An arginine on a short helical stretch of the target, a MaoC family dehydratase from Halobacteria, offered a binder both a charged tip to pair with and a long hydrocarbon stem to lean against.

Target sequence: MPRRHTLSRMVDYFEDIEVGVRRELGSYRMSDDEIKEFAEQYDPLPIHTDAELASRSRHEGVIASGFHTFAATNRIVTENFKSNLAVIAGLGIDDLRWYNPVRPEDTLTAEMEVLEKRTSESDPNRGIFRLDVTASNQDGDDVISFVDTGMVEVRETP

Starting design, a 93-residue minibinder: GLEGLTAAQLQAKLDALFGEAWPLATQMIITRRKMRKARKKIKEEGDNSPATKGRLARLQKKLKKLSKKYNKVLAAYDEVNVWYKKAQAREAQ

This is the structural model for those sequences.
């Protein structure tokens, strides 16, 4: 049974993206079990997986993999911004930096600003946007920043 | 003994013990991951073959040996660290 409204009315397009407005998005809690599970699969260093050895490291405890911090931050951006866009593809990540470790039970809060947008020269039905993304922990300490470049549909003109 | 060493000498011993523990911890992580895969085959795929059960048994034995050596290294680390903190405090004055 078809729905009463189309997907195109429920999503934003290139034209709907507002440049230069900084937004606080959502938050995400990094649980201890999640940190260890991610690292065992994708970044199996003892400082991310082994509480005994990590407690004796200069971090004095388990810290999340930087790749996990990036994925969790991207999840916040996706759930609160990208999921409402007619996204075609990701094009790249630039200037990825980690500032402070993420520890078990930390809550990450993401902020985002659209730095720029432009239409594709080769295909006027495709737009390109660049996002400045940062995340901080519950104490206000920055943990990660990056620039996310993506491709989005341009709204068709009848 | 350890009581006669400087904080710098004790730090060097801690660094060496940490470096000894690191590959042991890494191998334990890898071994545990392999054990989870073997257990999944048994539980979810019904693979009760002698080959799969034999692999799991060998991995369990390997993990036990790694854990024993690892715990010895950590115990040694903790002993040195007691003296390190004492030397550090004394030298800070």
């Amino acid at each position: 049974m078809p729905r009463r409204h189309t997907l195109s009315r429920m999503v934003d397009y290139f034209e709907d993206i507002e440049v230069g407005v900084r937004r606080e998005l959502g938050s995400y809690r990094m649980s201890d079990d999640e940190i260890k599970e991610f690292a065992e699969q994708y970044d199996p260093l003892p400082i991310h997986t082994d509480a005994e050895l990590a407690s004796r490291s200069r971090h004095e405890g388990v810290i999340a993999s930087g790749f996990h911090t990036f994925a969790a931050t991207n999840r916040i951006v996706t759930e609160n911004f990208k999921s409402n866009l007619a996204v075609i593809a990701g094009l790249g990540i630039d200037d990825l930096r980690w500032y402070n470790p993420v520890r078990p039970e930390d809550t990450l809060t993401a902020e985002m600003e659209v730095l720029e947008k432009r239409t594709s020269e080769s295909d006027p039905n495709r737009g390109i946007f660049r996002l400045d993304v940062t995340a901080s922990n519950q104490d206000g300490d920055d943990v990660i920043s990056f620039v996310d470049t993506g491709m989005v549909e341009v709204r068709e003109t009848p | 003994g350890l009581e006669g060493l400087t904080a710098a000498q004790l730090q060097a011993k801690l660094d060496a013990l940490f470096g000894e523990a690191w590959p042991l911890a890494t191998q334990m992580i890898i071994t545990r991951r392999k054990m989870r895969k073997a257990r999944k085959k048994i539980k979810e795929e019904g693979d009760n073959s002698p080959a799969t059960k034999g692999r799991l048994a060998r991995l369990q034995k390997k993990l036990k040996k790694l854990s024993k050596k690892y715990n010895k290294v950590l115990a040694a680390y903790d002993e040195v660290n007691v003296w390190y903190k004492k030397a550090q405090a004394r030298e800070a004055q």

All structures and effects on binding described here were a model's predictions, plausible perhaps, but never measured.

That arginine, target R56, met binder F18 from helix 1 and L74, Y77 and D78 from helix 2. Nearby, binder Y70 hydrogen-bonded to target D50. Along helix 1, A21 touched target L53, while W22, A25 and I29 covered the patch around target P46, and R36 formed a salt bridge with target E40. Each mutant was made from the best design so far, called the baseline, and compared with it.

The mutation L74Q was strongly disfavored by the calculation. On binder helix 2, the leucine had rested against target R56, and with glutamine the binder could not be placed reliably. A polar amide was probably a poor substitute for hydrocarbon beside the arginine's stem. The starting design remained the baseline.

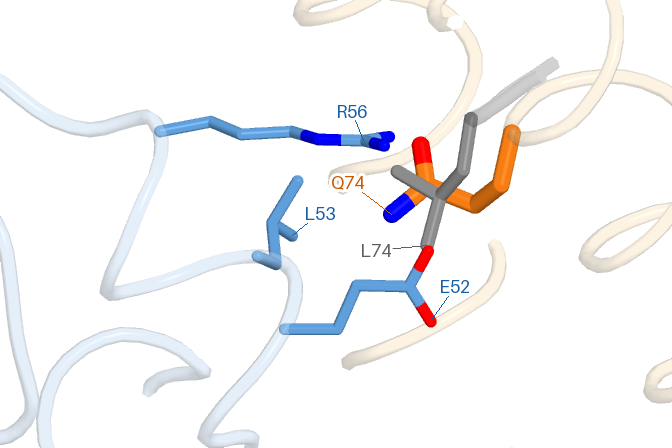
L74Q near target E52, L53 and R56, with the old side chain in gray, the new one in orange and target residues in blue. Here and below, any dashes link polar atoms that lie close in one sampled model; the discussion ignores those that don't recur across predictions.

A mutant combining R36L, Y70M, L74I and Y77F was also heavily disfavored, and yielded no dependable complex. It removed the charge that had paired with target E40 and the hydroxyls that had bonded to target D50 and the backbones of L53 and R56. Losing these polar links may have been costly, but no single mutation could be blamed.

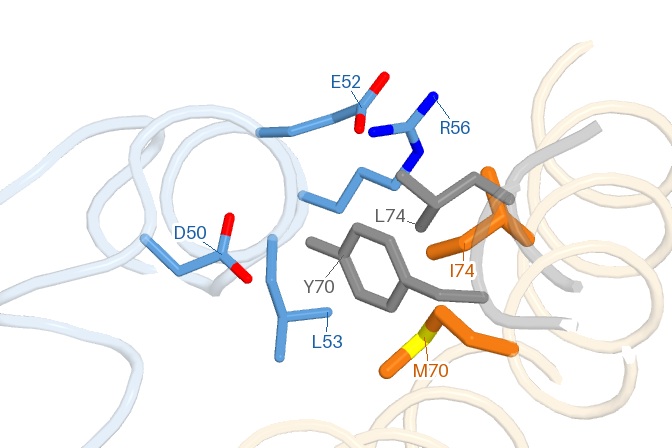
L74I and Y70M beside target D50, E52, L53 and R56.

The calculation favored Y77W. On helix 2, the tyrosine had lain against target R56 and hydrogen-bonded to its backbone. Tryptophan gave up the bond but kept the packing, and its broader ring may have covered the arginine well enough to outweigh the loss. Y77W was carried into the new baseline.

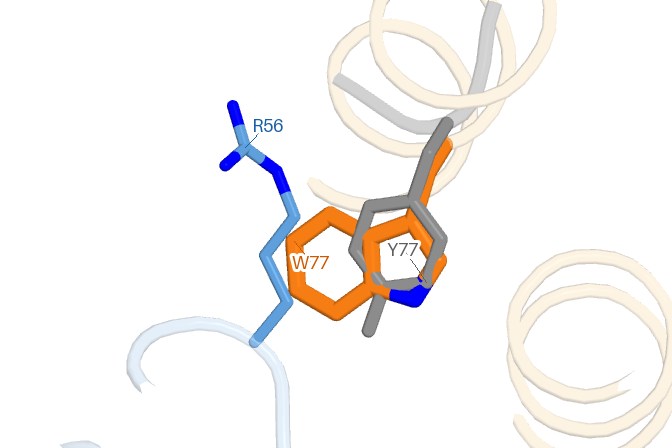
Y77W beside target R56.

R33F made little difference to the calculation. The helix 1 arginine had only grazed target E40 and P44, whereas phenylalanine settled against target E40 and Q41. Closer contact with these polar residues brought no clear predicted gain, so R33 stayed.

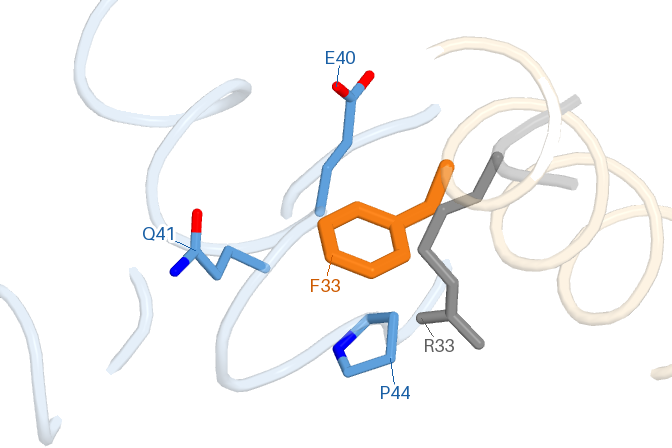
R33F with target E40, Q41 and P44.

Y70D was disfavored. The tyrosine had reached from helix 2 to touch target L53 and hydrogen-bond to its backbone and to target D50. Aspartate held no lasting contact, presumably because it was too short and shared the charge of D50. A new salt bridge between binder D15 and target R58 did not make up the difference.

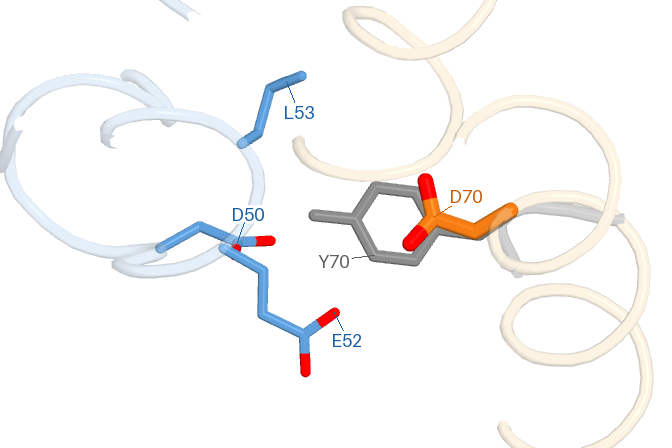
Y70D near target D50, E52 and L53.

The calculation strongly disfavored L74Y. In place of the leucine's contact with target R56, it found no convincing arrangement of the two proteins. The bulky, rigid ring may not have fitted the space that leucine had filled.

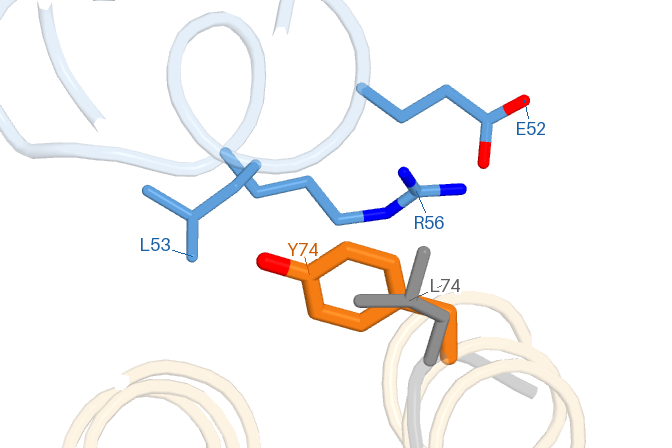
L74Y with target E52, L53 and R56.

Together, F18Q, A25I, I29M and D78A were disfavored by a wide margin. Binder F18 had nestled against target L53, R56 and S57, A25 and I29 had met target P46, and D78 had paired with R56. The mutant's placement was uncertain. Losing the ring, losing the salt bridge or crowding the proline could each have contributed.

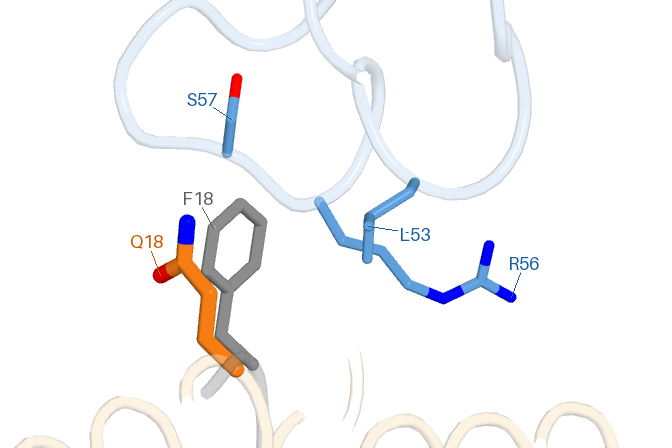
F18Q near target L53, R56 and S57, with the mutant laid onto the earlier design's pose.

L74P was sharply disfavored as well, leaving no trustworthy model of the complex. Proline lacks the backbone amide hydrogen that a helix relies on, so it may have distorted helix 2 besides removing the leucine's reach toward target R56.

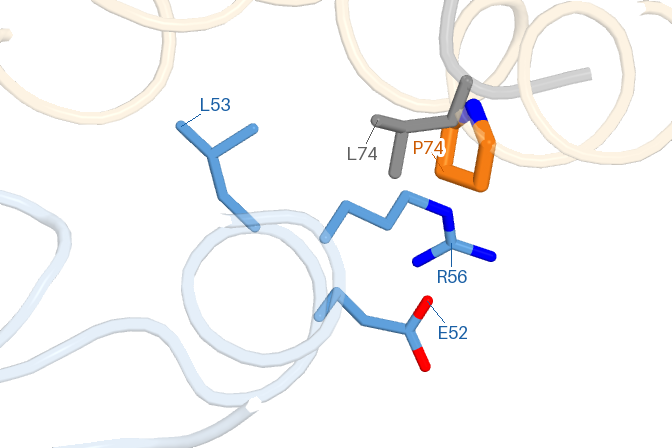
L74P beside target E52, L53 and R56.

The L74R mutant was strongly disfavored by the calculation. A neutral side chain that had touched target R56 became a positive one, and the binder found no well-defined position. Repulsion between the arginines was a plausible cause, as was the loss of nonpolar packing.

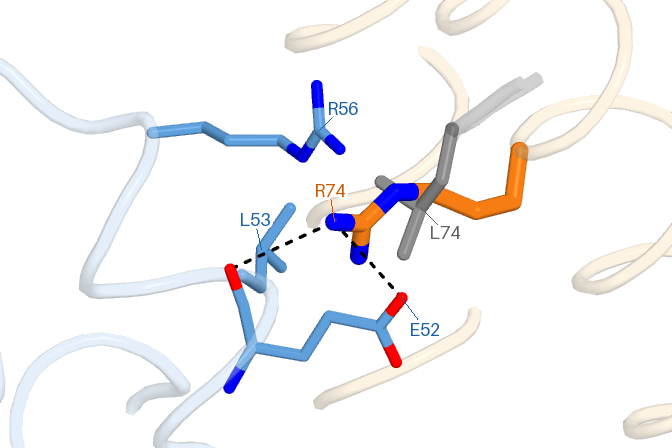
L74R near target E52, L53 and R56.

The calculation also heavily disfavored L74E. Glutamate could in principle have paired with target R56, yet no reliable complex emerged. Since both charges fared badly, the leucine's nonpolar contact seemed more important here than any electrostatic match.

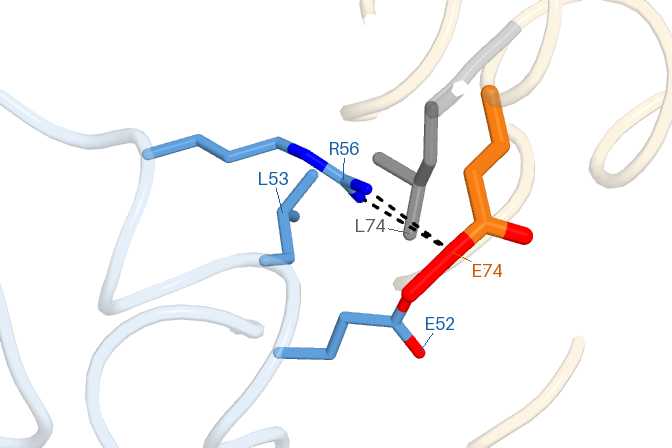
L74E with target E52, L53 and R56.

L74V was disfavored by a large margin. Valine still touched target R56, while binder D15 gained a salt bridge with target R58 and binder Y70 gained contact with target E52, so the contacts did not explain the result. Valine's shorter reach and lower helix propensity may have mattered.

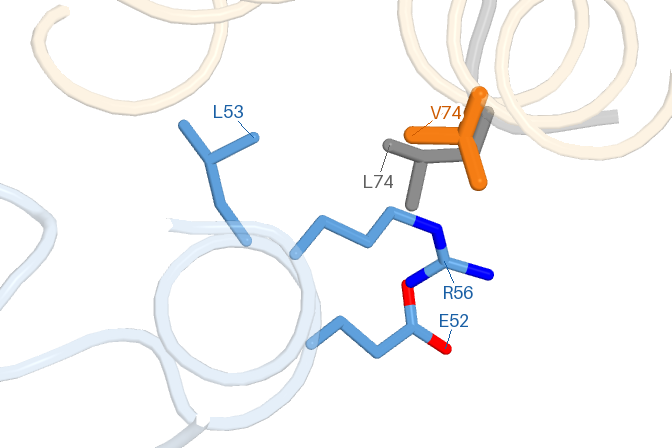
L74V beside target E52, L53 and R56.

L74H, too, was strongly disfavored, and the binder's placement became unclear. A flat, polar imidazole probably could not reproduce the fit of leucine against target R56. The baseline still differed from the start only by Y77W.

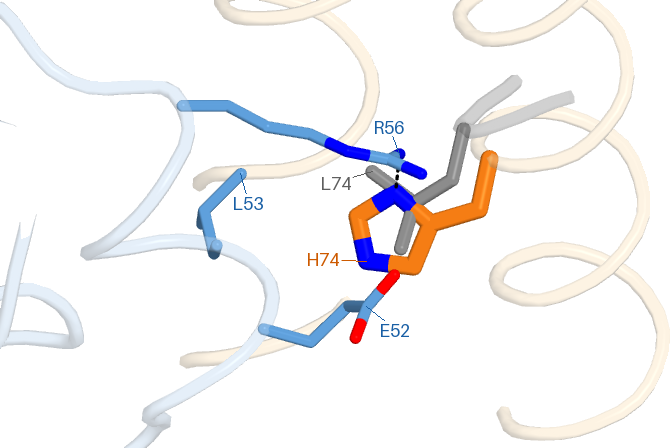
L74H near target E52, L53 and R56.

I29A was favored by the calculation. On helix 1, isoleucine had pressed against target P44 and P46, whereas alanine touched target T49. Its neighbors gained contacts too: binder A25 with target D50, T26 with target P46, and I30 with target P44. Trimming the side chain apparently let the helix settle closer to this surface. I29A joined Y77W in the baseline.

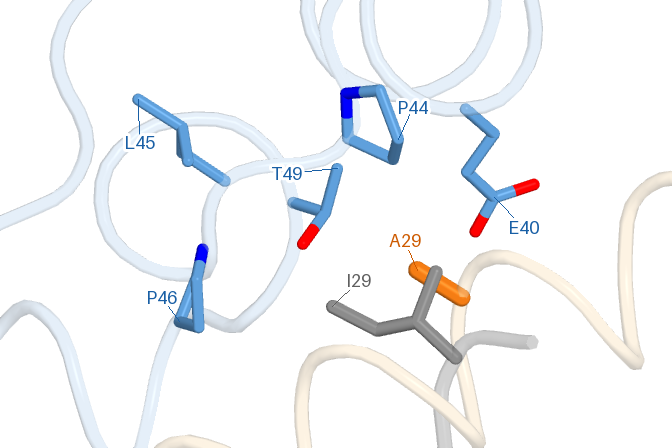
I29A among target E40, P44, L45, P46 and T49.

The combination of F18L, A29V, Y70F and D78N was heavily disfavored. It shrank the side chain facing target L53, R56 and S57, added bulk beside target T49, deleted the tyrosine's hydrogen-bonding hydroxyl and neutralized the partner of R56. Each mutation looked conservative, but together they left no credible docking, and their shares of the damage were unknown.

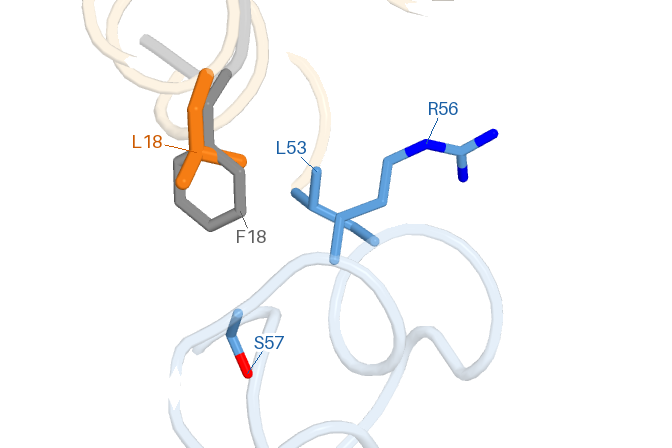
F18L beside target L53, R56 and S57.

Y70F alone was neither clearly favored nor disfavored. The hydrogen bonds to target D50 and the L53 backbone disappeared, but the ring lay against target D50, E52 and L53. Set beside Y70D, this suggested that the ring mattered more than the hydroxyl, and that Y70F by itself did not account for the preceding result. The baseline kept Y70.

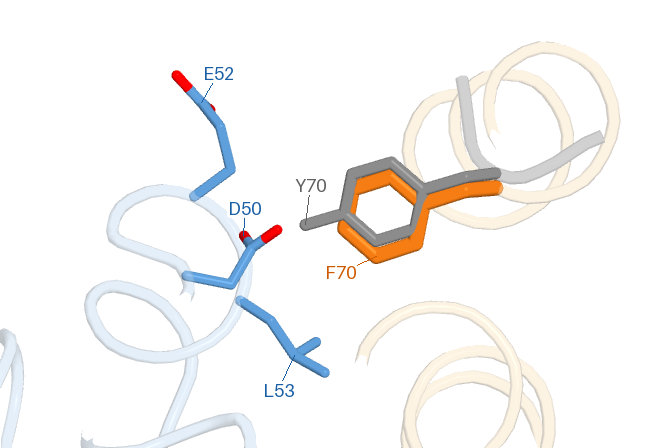
Y70F with target D50, E52 and L53.

The calculation strongly disfavored a mutant carrying W22L, A25M, R33T and D78E. In the baseline, W22 had spanned target L45, P46 and I47, and A25 had sat against target P46 and D50. Binder R33 had rested on target E40 and Q41, and D78 had paired with target R56. No clear binding mode remained. Less aromatic surface at 22 and more bulk at 25 were possible causes, though neither was tested alone.

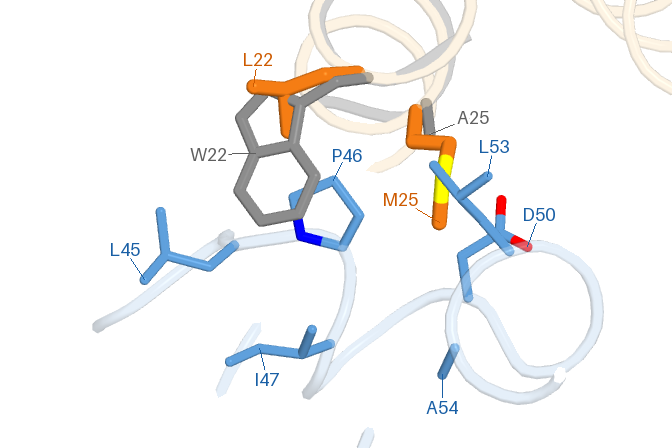
A25M and W22L near target L45, P46, I47, D50, L53 and A54, with the mutant laid onto the earlier design's pose.

A mutant carrying A21M, T26A, I30K and R33Y, all on helix 1, was favored by the calculation. M21 kept the contact with target L53 and A26 kept that with target P46. K30 let go of target P44, and Y33 touched target Q41 but no longer E40. Elsewhere, binder W22 exchanged target L45 for L53, and Y70 added packing against target D50 and E52. Methionine may have covered L53 more fully, and a smaller residue may have suited P46, but the gain belonged to the set, and all four mutations were kept.

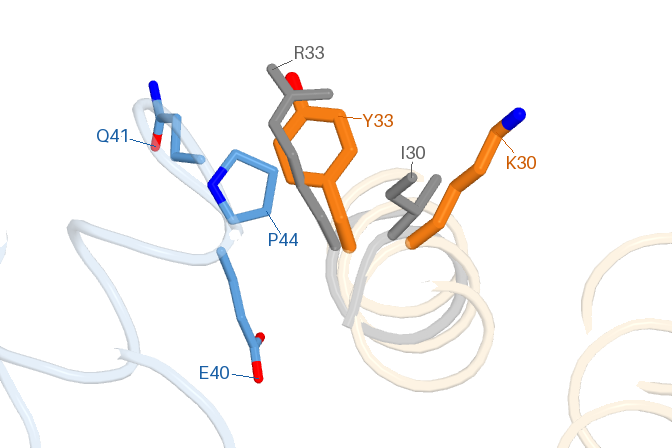
R33Y and I30K near target E40, Q41 and P44.

That mutant was the best design overall. It carried A21M, T26A, I29A, I30K, R33Y and Y77W, was strongly favored over the start, and had a confidently predicted interface.

Final sequence: GLEGLTAAQLQAKLDALFGEMWPLAAQMAKTRYKMRKARKKIKEEGDNSPATKGRLARLQKKLKKLSKKYNKVLAAWDEVNVWYKKAQAREAQ

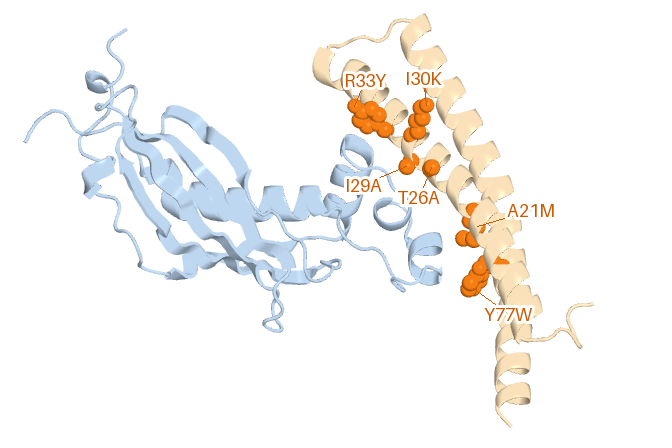
The whole final complex, with the target in pale blue, the binder in pale orange and the side chains that differ from the start as orange spheres.

Taken together, the predictions favored a binder that surrounded target R56 with leucine at 74, a broad aromatic ring at 77 and a salt-bridging aspartate at 78, although D78 was only ever changed alongside other residues. Position 74 was especially demanding: polar, charged and aromatic replacements, proline and even valine were all strongly disfavored. At binder position 70, tyrosine or phenylalanine suited target D50, E52 and L53, whereas aspartate did not.

On helix 1, the favored design placed large nonpolar side chains, F18, M21 and W22, around target L53, and alanines at 25, 26 and 29 against target P46, T49 and D50. Farther along, binder R32 and R36 formed salt bridges with target E40, and Y33 met target Q41. Of these features, only the alanine at 29 showed its benefit in isolation. The predictions argued against disturbing L74, and against combinations that stripped away the rings at 18 or 22 while adding bulk where helix 1 ran close to the target.